Designing a minibinder against a DUF3263 domain-containing protein

The binder covers a surface made of a tryptophan-bearing loop and an arginine-rich helical stretch near the C-terminus. This surface belongs to the target, a DUF3263 domain-containing protein from Actinorhabdospora filicis, and the binder is a helical minibinder of 92 residues.

Target sequence: MSLSPLELSVLRFEKAWWKRPGVKEQKIREVFGWTLTQYYQRLNALVERPEAMAAEPRVVRRLQRMRARRMYWQ

Starting binder: PGPSVESFEPVAEALRGYGQHEKAVFLDALEAAVGREHFRRLRDPELQANEEIRARLVRIMRRILEQVSSPDELEDAMQQNADELREAIAEA

Predicted complex (target, then binder):
């Protein structure tokens, strides 16, 4: 099954740079109405789905690689 | 746990003011471009003590950061500059 519009928007949100502390958290609240914890819960679930790999393969590969190398973020 | 930005002095200087996710994305792109061997050399005390090589690395990294607005562009720019980065690292 393809991703929902919301799921796709979460995945595509990872295509942007956030150069200052707290800016990403602020934007996540503005765009999604979520805490960082809720955001990363959804993102981590998406990274495992074949539909996410099909939709944004470069994003998913990067996130999977960073997780495997334990390059964690907030 | 992966390497922190603070253990890579030229990287820490170039990324001053960036968020933790962006620092992690940068480190991932850098390692992919130069390879694990060269990437590990960034922690060498001899390299970190070499002001000329450190300044060269910082200049290259800042130039890359000024040109990119996304993680995808960063990955592309790192690959395009991989030879220059490896050369600077090897001089240490």
């Amino acid at each position: 099954m393809s991703l929902s519009p919301l799921e796709l928007s979460v995945l595509r949100f990872e295509k942007a740079w956030w150069k200052r502390p707290g800016v990403k958290e602020q934007k996540i609240r503005e765009v999604f109405g979520w805490t960082l914890t809720q955001y990363y819960q959804r993102l981590n679930a998406l990274v495992e789905r074949p539909e996410a790999m099909a939709a944004e393969p470069r994003v998913v590969r990067r996130l999977q690689r960073m997780r495997a190398r334990r390059m964690y973020w907030q | 746990p992966g390497p922190s930005v603070e253990s890579f002095e030229p990287v820490a200087e170039a990324l001053r003011g960036y968020g933790q996710h962006e620092k992690a994305v940068f480190l991932d792109a850098l390692e992919a471009a130069v390879g694990r061997e060269h990437f590990r050399r960034l922690r060498d005390p001899e390299l970190q003590a070499n002001e000329e090589i450190r300044a060269r690395l910082v200049r290259i990294m800042r130039r890359i950061l000024e040109q990119v607005s996304s993680p995808d562009e960063l990955e592309d720019a790192m690959q395009q500059n991989a030879d220059e980065l490896r050369e600077a690292i090897a001089e240490a």

All structures here are models, and each change's effect is inferred from a computed assessment of the interface, not measured. Substitutions are always in the binder, and each trial is built on, and compared with, the running best.

1. The first trial is A24E+M78L. A24, in the binder's second helix, only grazes target M66 and M71, while M78, in the sixth, makes no stable contact. With these substitutions, the binder is predicted to bind more strongly, and it becomes the running best. E24 forms a salt bridge with target R70, and L78 stays out of contact. The new charge pair is the likelier cause, though neither change is tested alone.

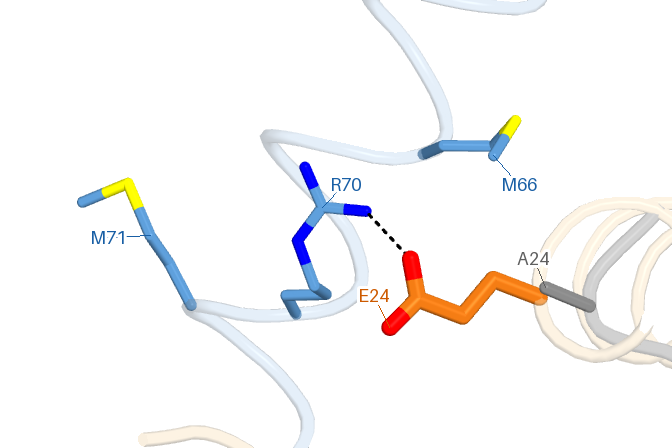
A24E beside target M66, R70 and M71, with the old side chain gray, the new one orange and target residues blue. Throughout, dashed lines are the polar contacts of just the one model drawn; a bond that most other predictions lack is treated as absent in the text.

2. Next comes F39Y+S70G. F39, in the third helix, rests against target W73, and the loop residue S70 brushes target K15 and W17. The binder bearing this pair underperforms the running best in the prediction. Y39 loses steady contact with the target, while G70 remains peripheral. The added hydroxyl may fit poorly beside the tryptophan, or glycine may loosen the loop.

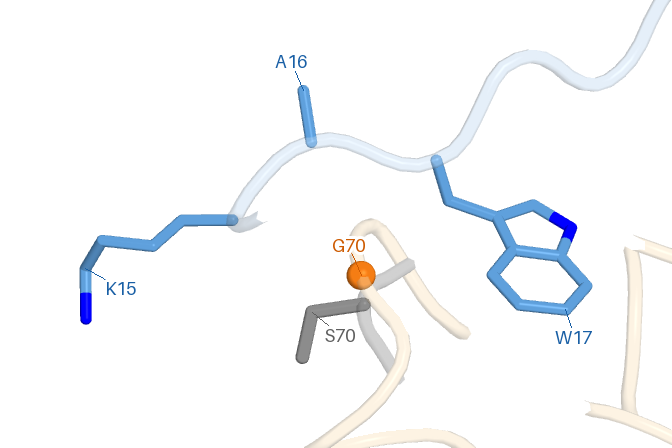
S70G near target K15, A16 and W17.

3. In E24D+E75H, the first substitution alters the partner of target R70. The second replaces a sixth-helix glutamate that forms salt bridges with target R58, R62 and R65. The pair is a predicted loss for binding. Neither new residue keeps a salt bridge. Aspartate, one methylene shorter than glutamate, probably falls short of R70, and the mostly neutral histidine offers the arginines little.

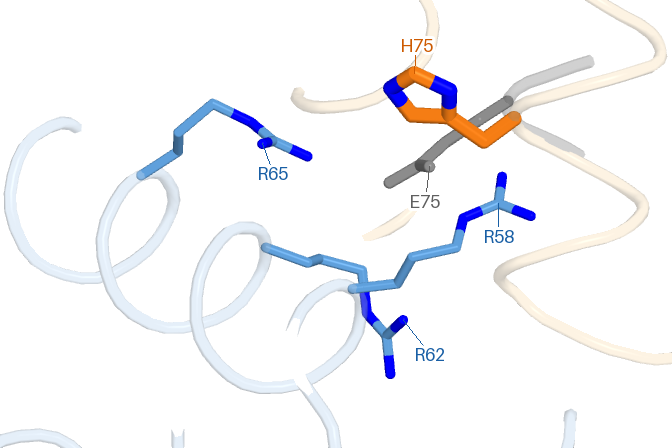
E75H with target R58, R62 and R65.

4. E31N+P71A changes both the second and sixth helices. E31 pairs with target R69 and hydrogen-bonds to target W73, while P71 lies against target W17 and R62. Incorporating both is expected to leave affinity about the same, so the running best stands. N31 only skims R69, but A71 makes a backbone hydrogen bond with target K15. Alanine has the amide hydrogen that proline lacks, and this bond may offset the lost contacts.

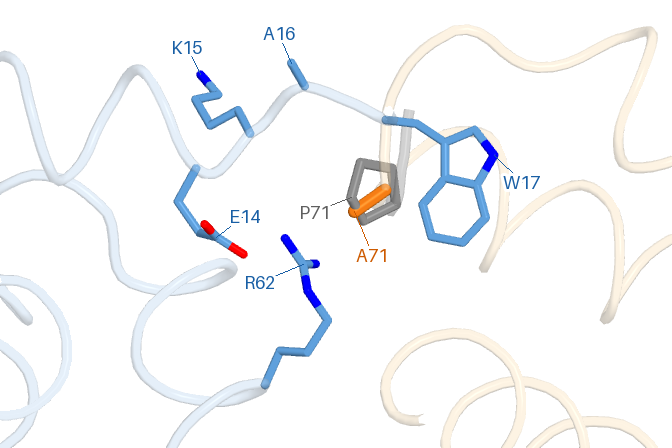
P71A among target E14, K15, A16, W17 and R62.

5. A32E+E75F replaces a second-helix alanine that hardly reaches target R69, along with the glutamate paired with target R58, R62 and R65. The prediction marks this combination as affinity-enhancing, and it becomes the running best. E32 lies along R65 and R69 and forms salt bridges with both, whereas F75 makes only glancing contact. The new acid plausibly more than repays the loss of the old one, so the result says little in favor of phenylalanine.

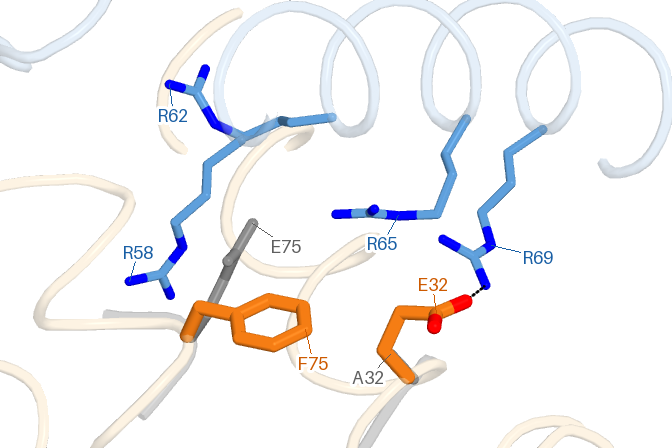
A32E and E75F with target R58, R62, R65 and R69.

6. V68I+F75E enlarges a loop valine that leans on target W17 and reverts the phenylalanine sitting loosely by target R58 and R65. So modified, the binder is predicted to bind far more strongly, and it takes over as the running best. I68 stays against W17, and E75 regains its salt bridges with target R58, R62 and R65. Having acids at both 32 and 75 probably helps, although isoleucine's extra carbon may contribute too.

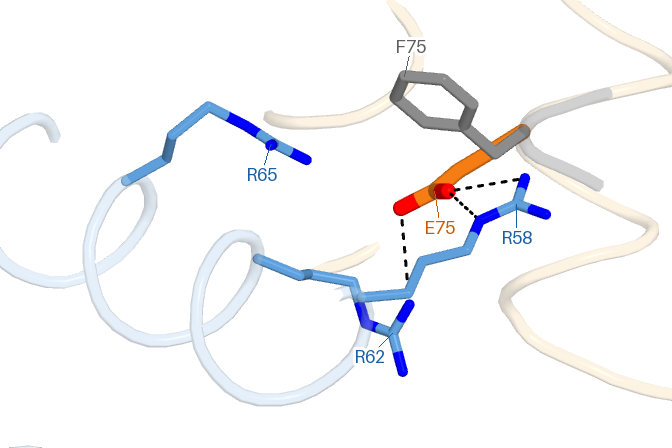
F75E facing target R58, R62 and R65.

7. E32A+P71I removes the acid paired with target R65 and R69, and replaces the proline nestled against target K15, A16, W17 and R62. This variant is computed to underperform the running best. A32 has no lasting contact, while I71 keeps the proline's neighbors and adds a backbone hydrogen bond to K15. The missing salt bridges are the simplest explanation, consistent with trial 5.

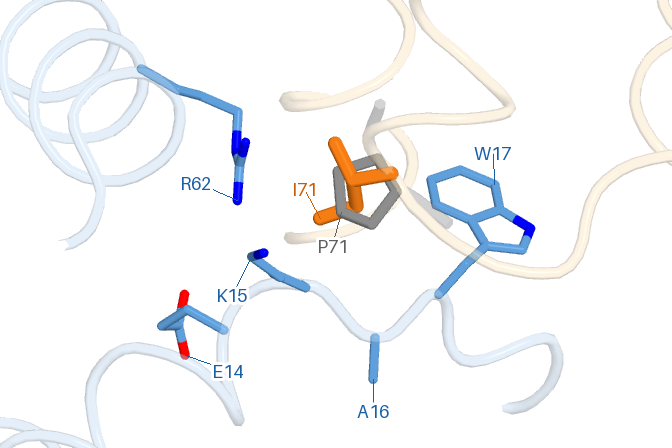
P71I among target E14, K15, A16, W17 and R62.

8. P71I+E75D repeats that proline substitution and shortens the acid paired with target R58, R62 and R65. The model treats this as a loss for binding. D75 holds R58 and R62 but misses R65, and I71 again bonds to the backbone of target K15 but loses target W17. Shorter reach may be the problem, though isoleucine, present in this setback and the previous one, is also suspect.

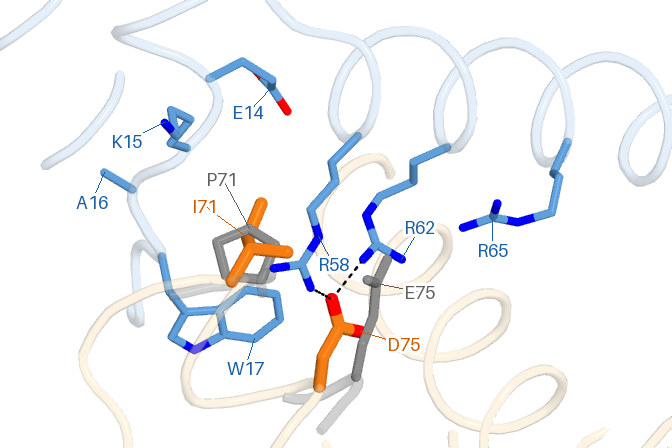
P71I and E75D with target K15, A16, W17, R58, R62 and R65.

9. In E31D+L65I, the original glutamate pairs with target R69 and hydrogen-bonds to target Y72 and W73. The leucine, in the fifth helix, presses on target W17. Incorporating the pair is predicted to reduce affinity sharply. D31 keeps the salt bridge but loses the hydrogen bonds, and I65 scarcely meets W17. Since position 31 gave up more in trial 4 without overall harm, the likelier fault is isoleucine, whose branch near the backbone may spoil the fit.

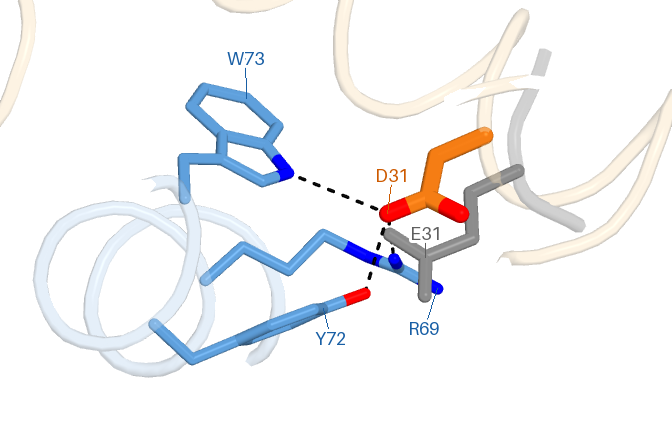
E31D beside target R69, Y72 and W73.

10. D28E+E31K alters neighboring turns of the second helix. D28 touches target M66 and W73 and forms salt bridges with target R65 and R69, and E31 also pairs with R69. The computed verdict is affinity-reducing. E28 keeps the R69 bridge but loses those links to R65 and W73, while K31 merely lies against R69. A longer acid may fit less well at 28, and lysine brings positive charge to an already positive surface.

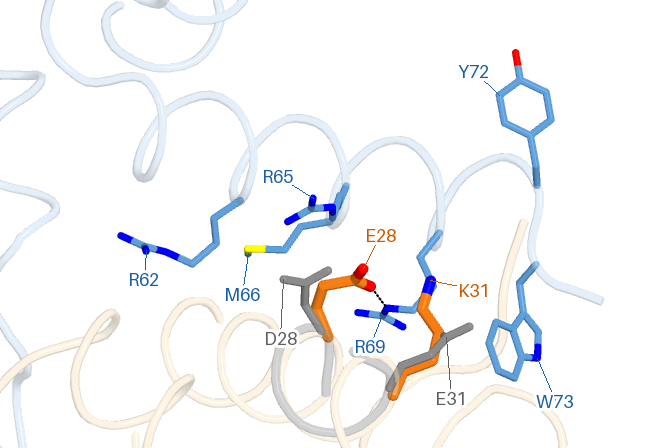
D28E and E31K with target R62, R65, M66, R69, Y72 and W73.

11. E31F+I68V replaces the glutamate bonded to target R69, Y72 and W73, and trims the isoleucine resting on target W17. With these changes, the binder is expected to bind less strongly. F31 lies against R69 and W73 without polar bonds. V68 makes a backbone hydrogen bond to target K19 but slips off W17. That lost packing could matter, although valine did reach W17 in earlier designs and the blame cannot be divided.

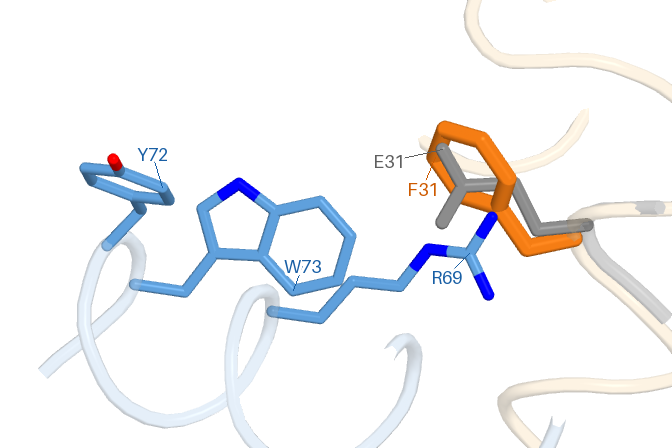
E31F beside target R69, Y72 and W73.

12. E24I+L27W acts on the second helix, where E24 pairs with target R70 and both residues touch target W73. The resulting binder falls behind the running best in the prediction. I24 contacts target M66 instead, and W27 finds no stable partner. Added hydrophobic bulk apparently does not replace a charge pair and a well-fitted leucine.

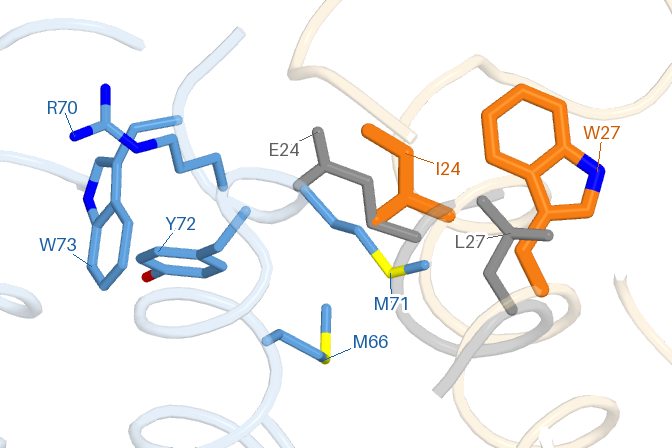
E24I and L27W near target M66, R70, M71, Y72 and W73.

13. L74N+E75D changes adjacent sixth-helix residues: the leucine against target W17 and the glutamate paired with target R58, R62 and R65. This is a large predicted loss for binding. The model cannot place the binder with confidence, so no new contacts can be read. E75D was part of a milder decline in trial 8, which suggests that polar asparagine is a poor neighbor for W17.

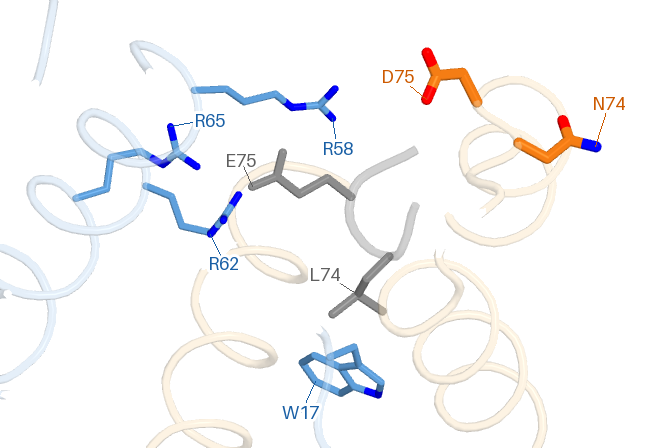
L74N and E75D, laid onto the earlier design's pose, with target W17, R58, R62 and R65.

14. E24K+E32F replaces the acid paired with target R70 and the one paired with target R65 and R69. Incorporating both is computed to lower affinity greatly. The binder's K24 lies against target M71, and F32 has no steady contact. The salt bridges at both positions are gone, and R70 probably repels the lysine.

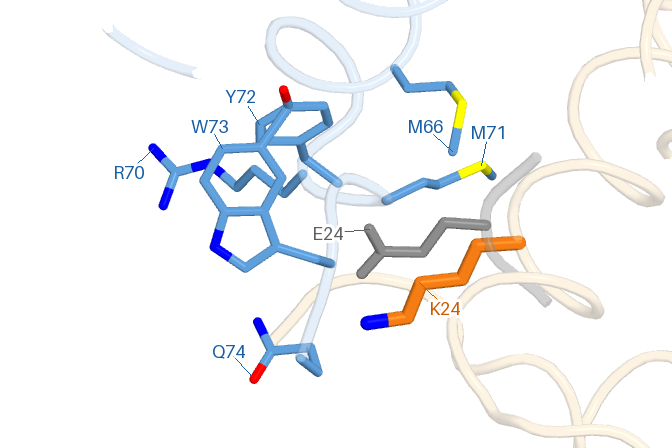
E24K near target M66, R70, M71, Y72, W73 and Q74.

15. In E22K+L74R, both original residues touch target W17. E22, in the second helix, also contacts target W18 and pairs with target K24. The pair is modelled as strongly affinity-reducing. No reliable bound arrangement emerges, so any explanation is tentative. Both changes add positive charge facing a basic surface, and, as in trial 13, position 74 loses its hydrophobic side chain.

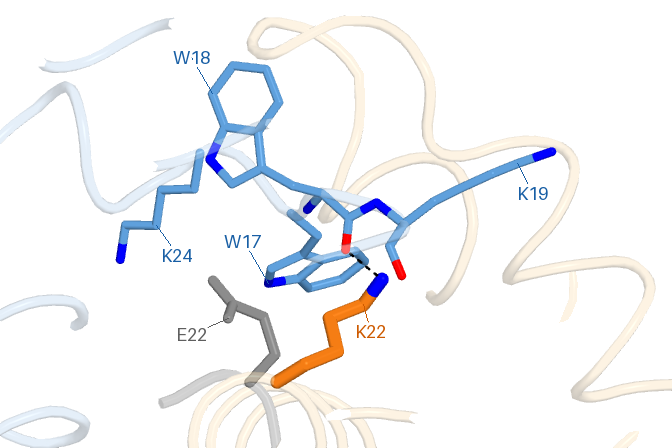
E22K with target W17, W18, K19 and K24.

16. Y18A+E31W removes a loop tyrosine lying on target W17 and K19, and replaces the glutamate bonded to target R69, Y72 and W73. This binder is predicted to bind about as strongly, and the running best is retained. A18 just brushes K19, while W31 rests against R69 and Y72. The binder's P3 and V5 gain backbone hydrogen bonds to target Q74 and W73, respectively. Either the original side chains are dispensable or the new contacts compensate.

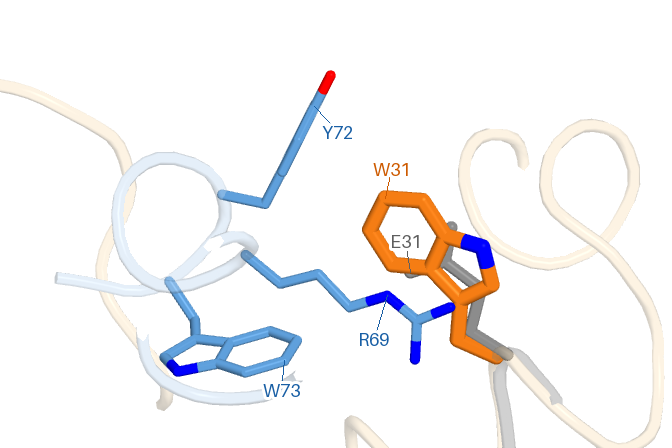
E31W beside target R69, Y72 and W73.

17. Y18W+D72W replaces the same tyrosine on target W17 and K19, plus a sixth-helix aspartate that forms salt bridges with target R58 and R62. The variant trails the running best by a wide margin in the prediction. The binder's W18 keeps the tyrosine's contacts, while W72 touches target K15 and R58 but cannot form salt bridges. Losing the acid at 72 is the more likely cause.

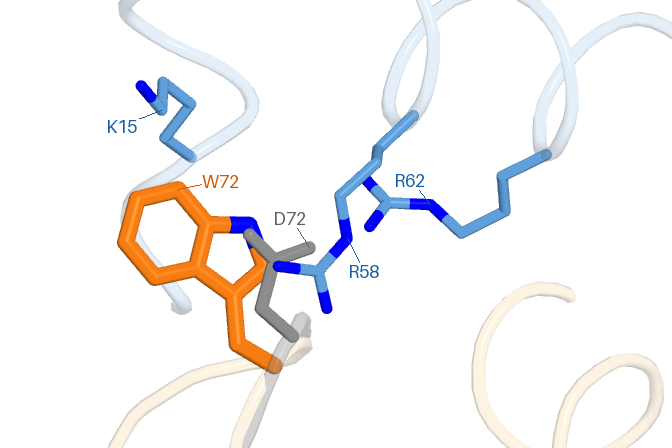
D72W with target K15, R58 and R62.

18. L27I+L65Y changes the leucines that rest on target W73 and W17, respectively. The pair is a large computed loss for binding. I27 drops out of contact, and although Y65 still touches W17, the binder's Y18 no longer does. Tyrosine may crowd that site. Together with trials 9 and 12, this suggests that leucine's shape matters at these positions, beyond its hydrophobicity.

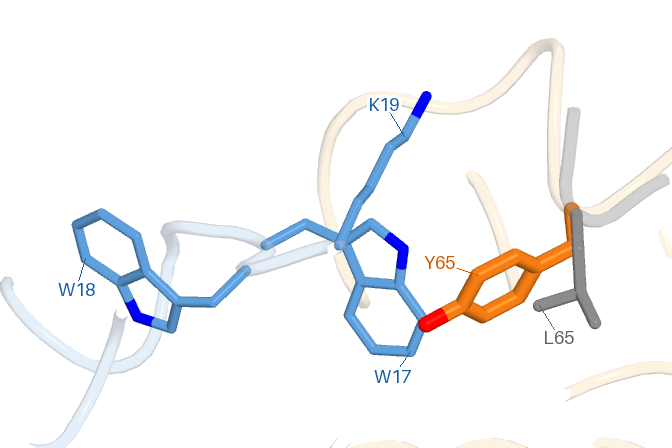
L65Y beside target W17, W18 and K19.

The best design overall comes from trial 6 and is predicted to bind far better than the start, with a confidently modelled interface. It carries A24E+A32E+V68I+M78L, with glutamate restored at 75.

Final binder: PGPSVESFEPVAEALRGYGQHEKEVFLDALEEAVGREHFRRLRDPELQANEEIRARLVRIMRRILEQISSPDELEDALQQNADELREAIAEA

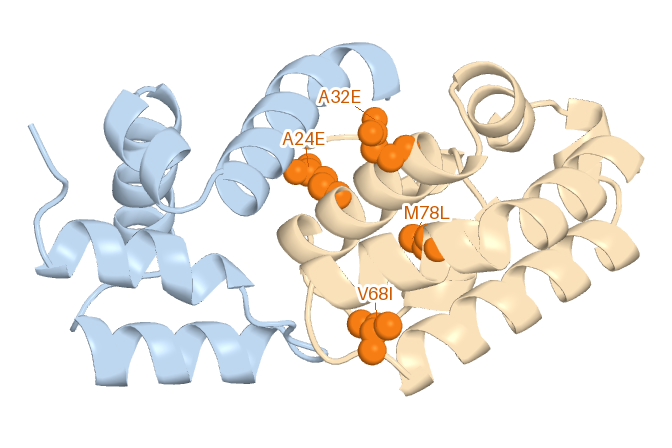
The whole final complex, with the target pale blue, the binder pale orange and the side chains that differ from the start shown as orange spheres.

Because substitutions came in pairs, preferences at single positions remain inferences. The predictions chiefly favor acids of the right length along the target's arginines: binder E24 for R70, D28 and E32 for R65 and R69, D72 for R58 and R62, and E75 for R58, R62 and R65. Binder E22 similarly meets target K24.

They also favor closely fitted hydrophobic side chains around the target's tryptophans: binder L65, I68 and L74 at W17, and L27 and F39 at W73. Binder positions 18 and 31 look more forgiving, and position 71 appears to accept alanine as well as proline. The changes to avoid, according to the predictions, are adding positive charge, shortening the glutamates at 24 and 75, trading the main acids for bulky neutral residues, making position 74 polar, and reshaping the leucines that meet the tryptophans.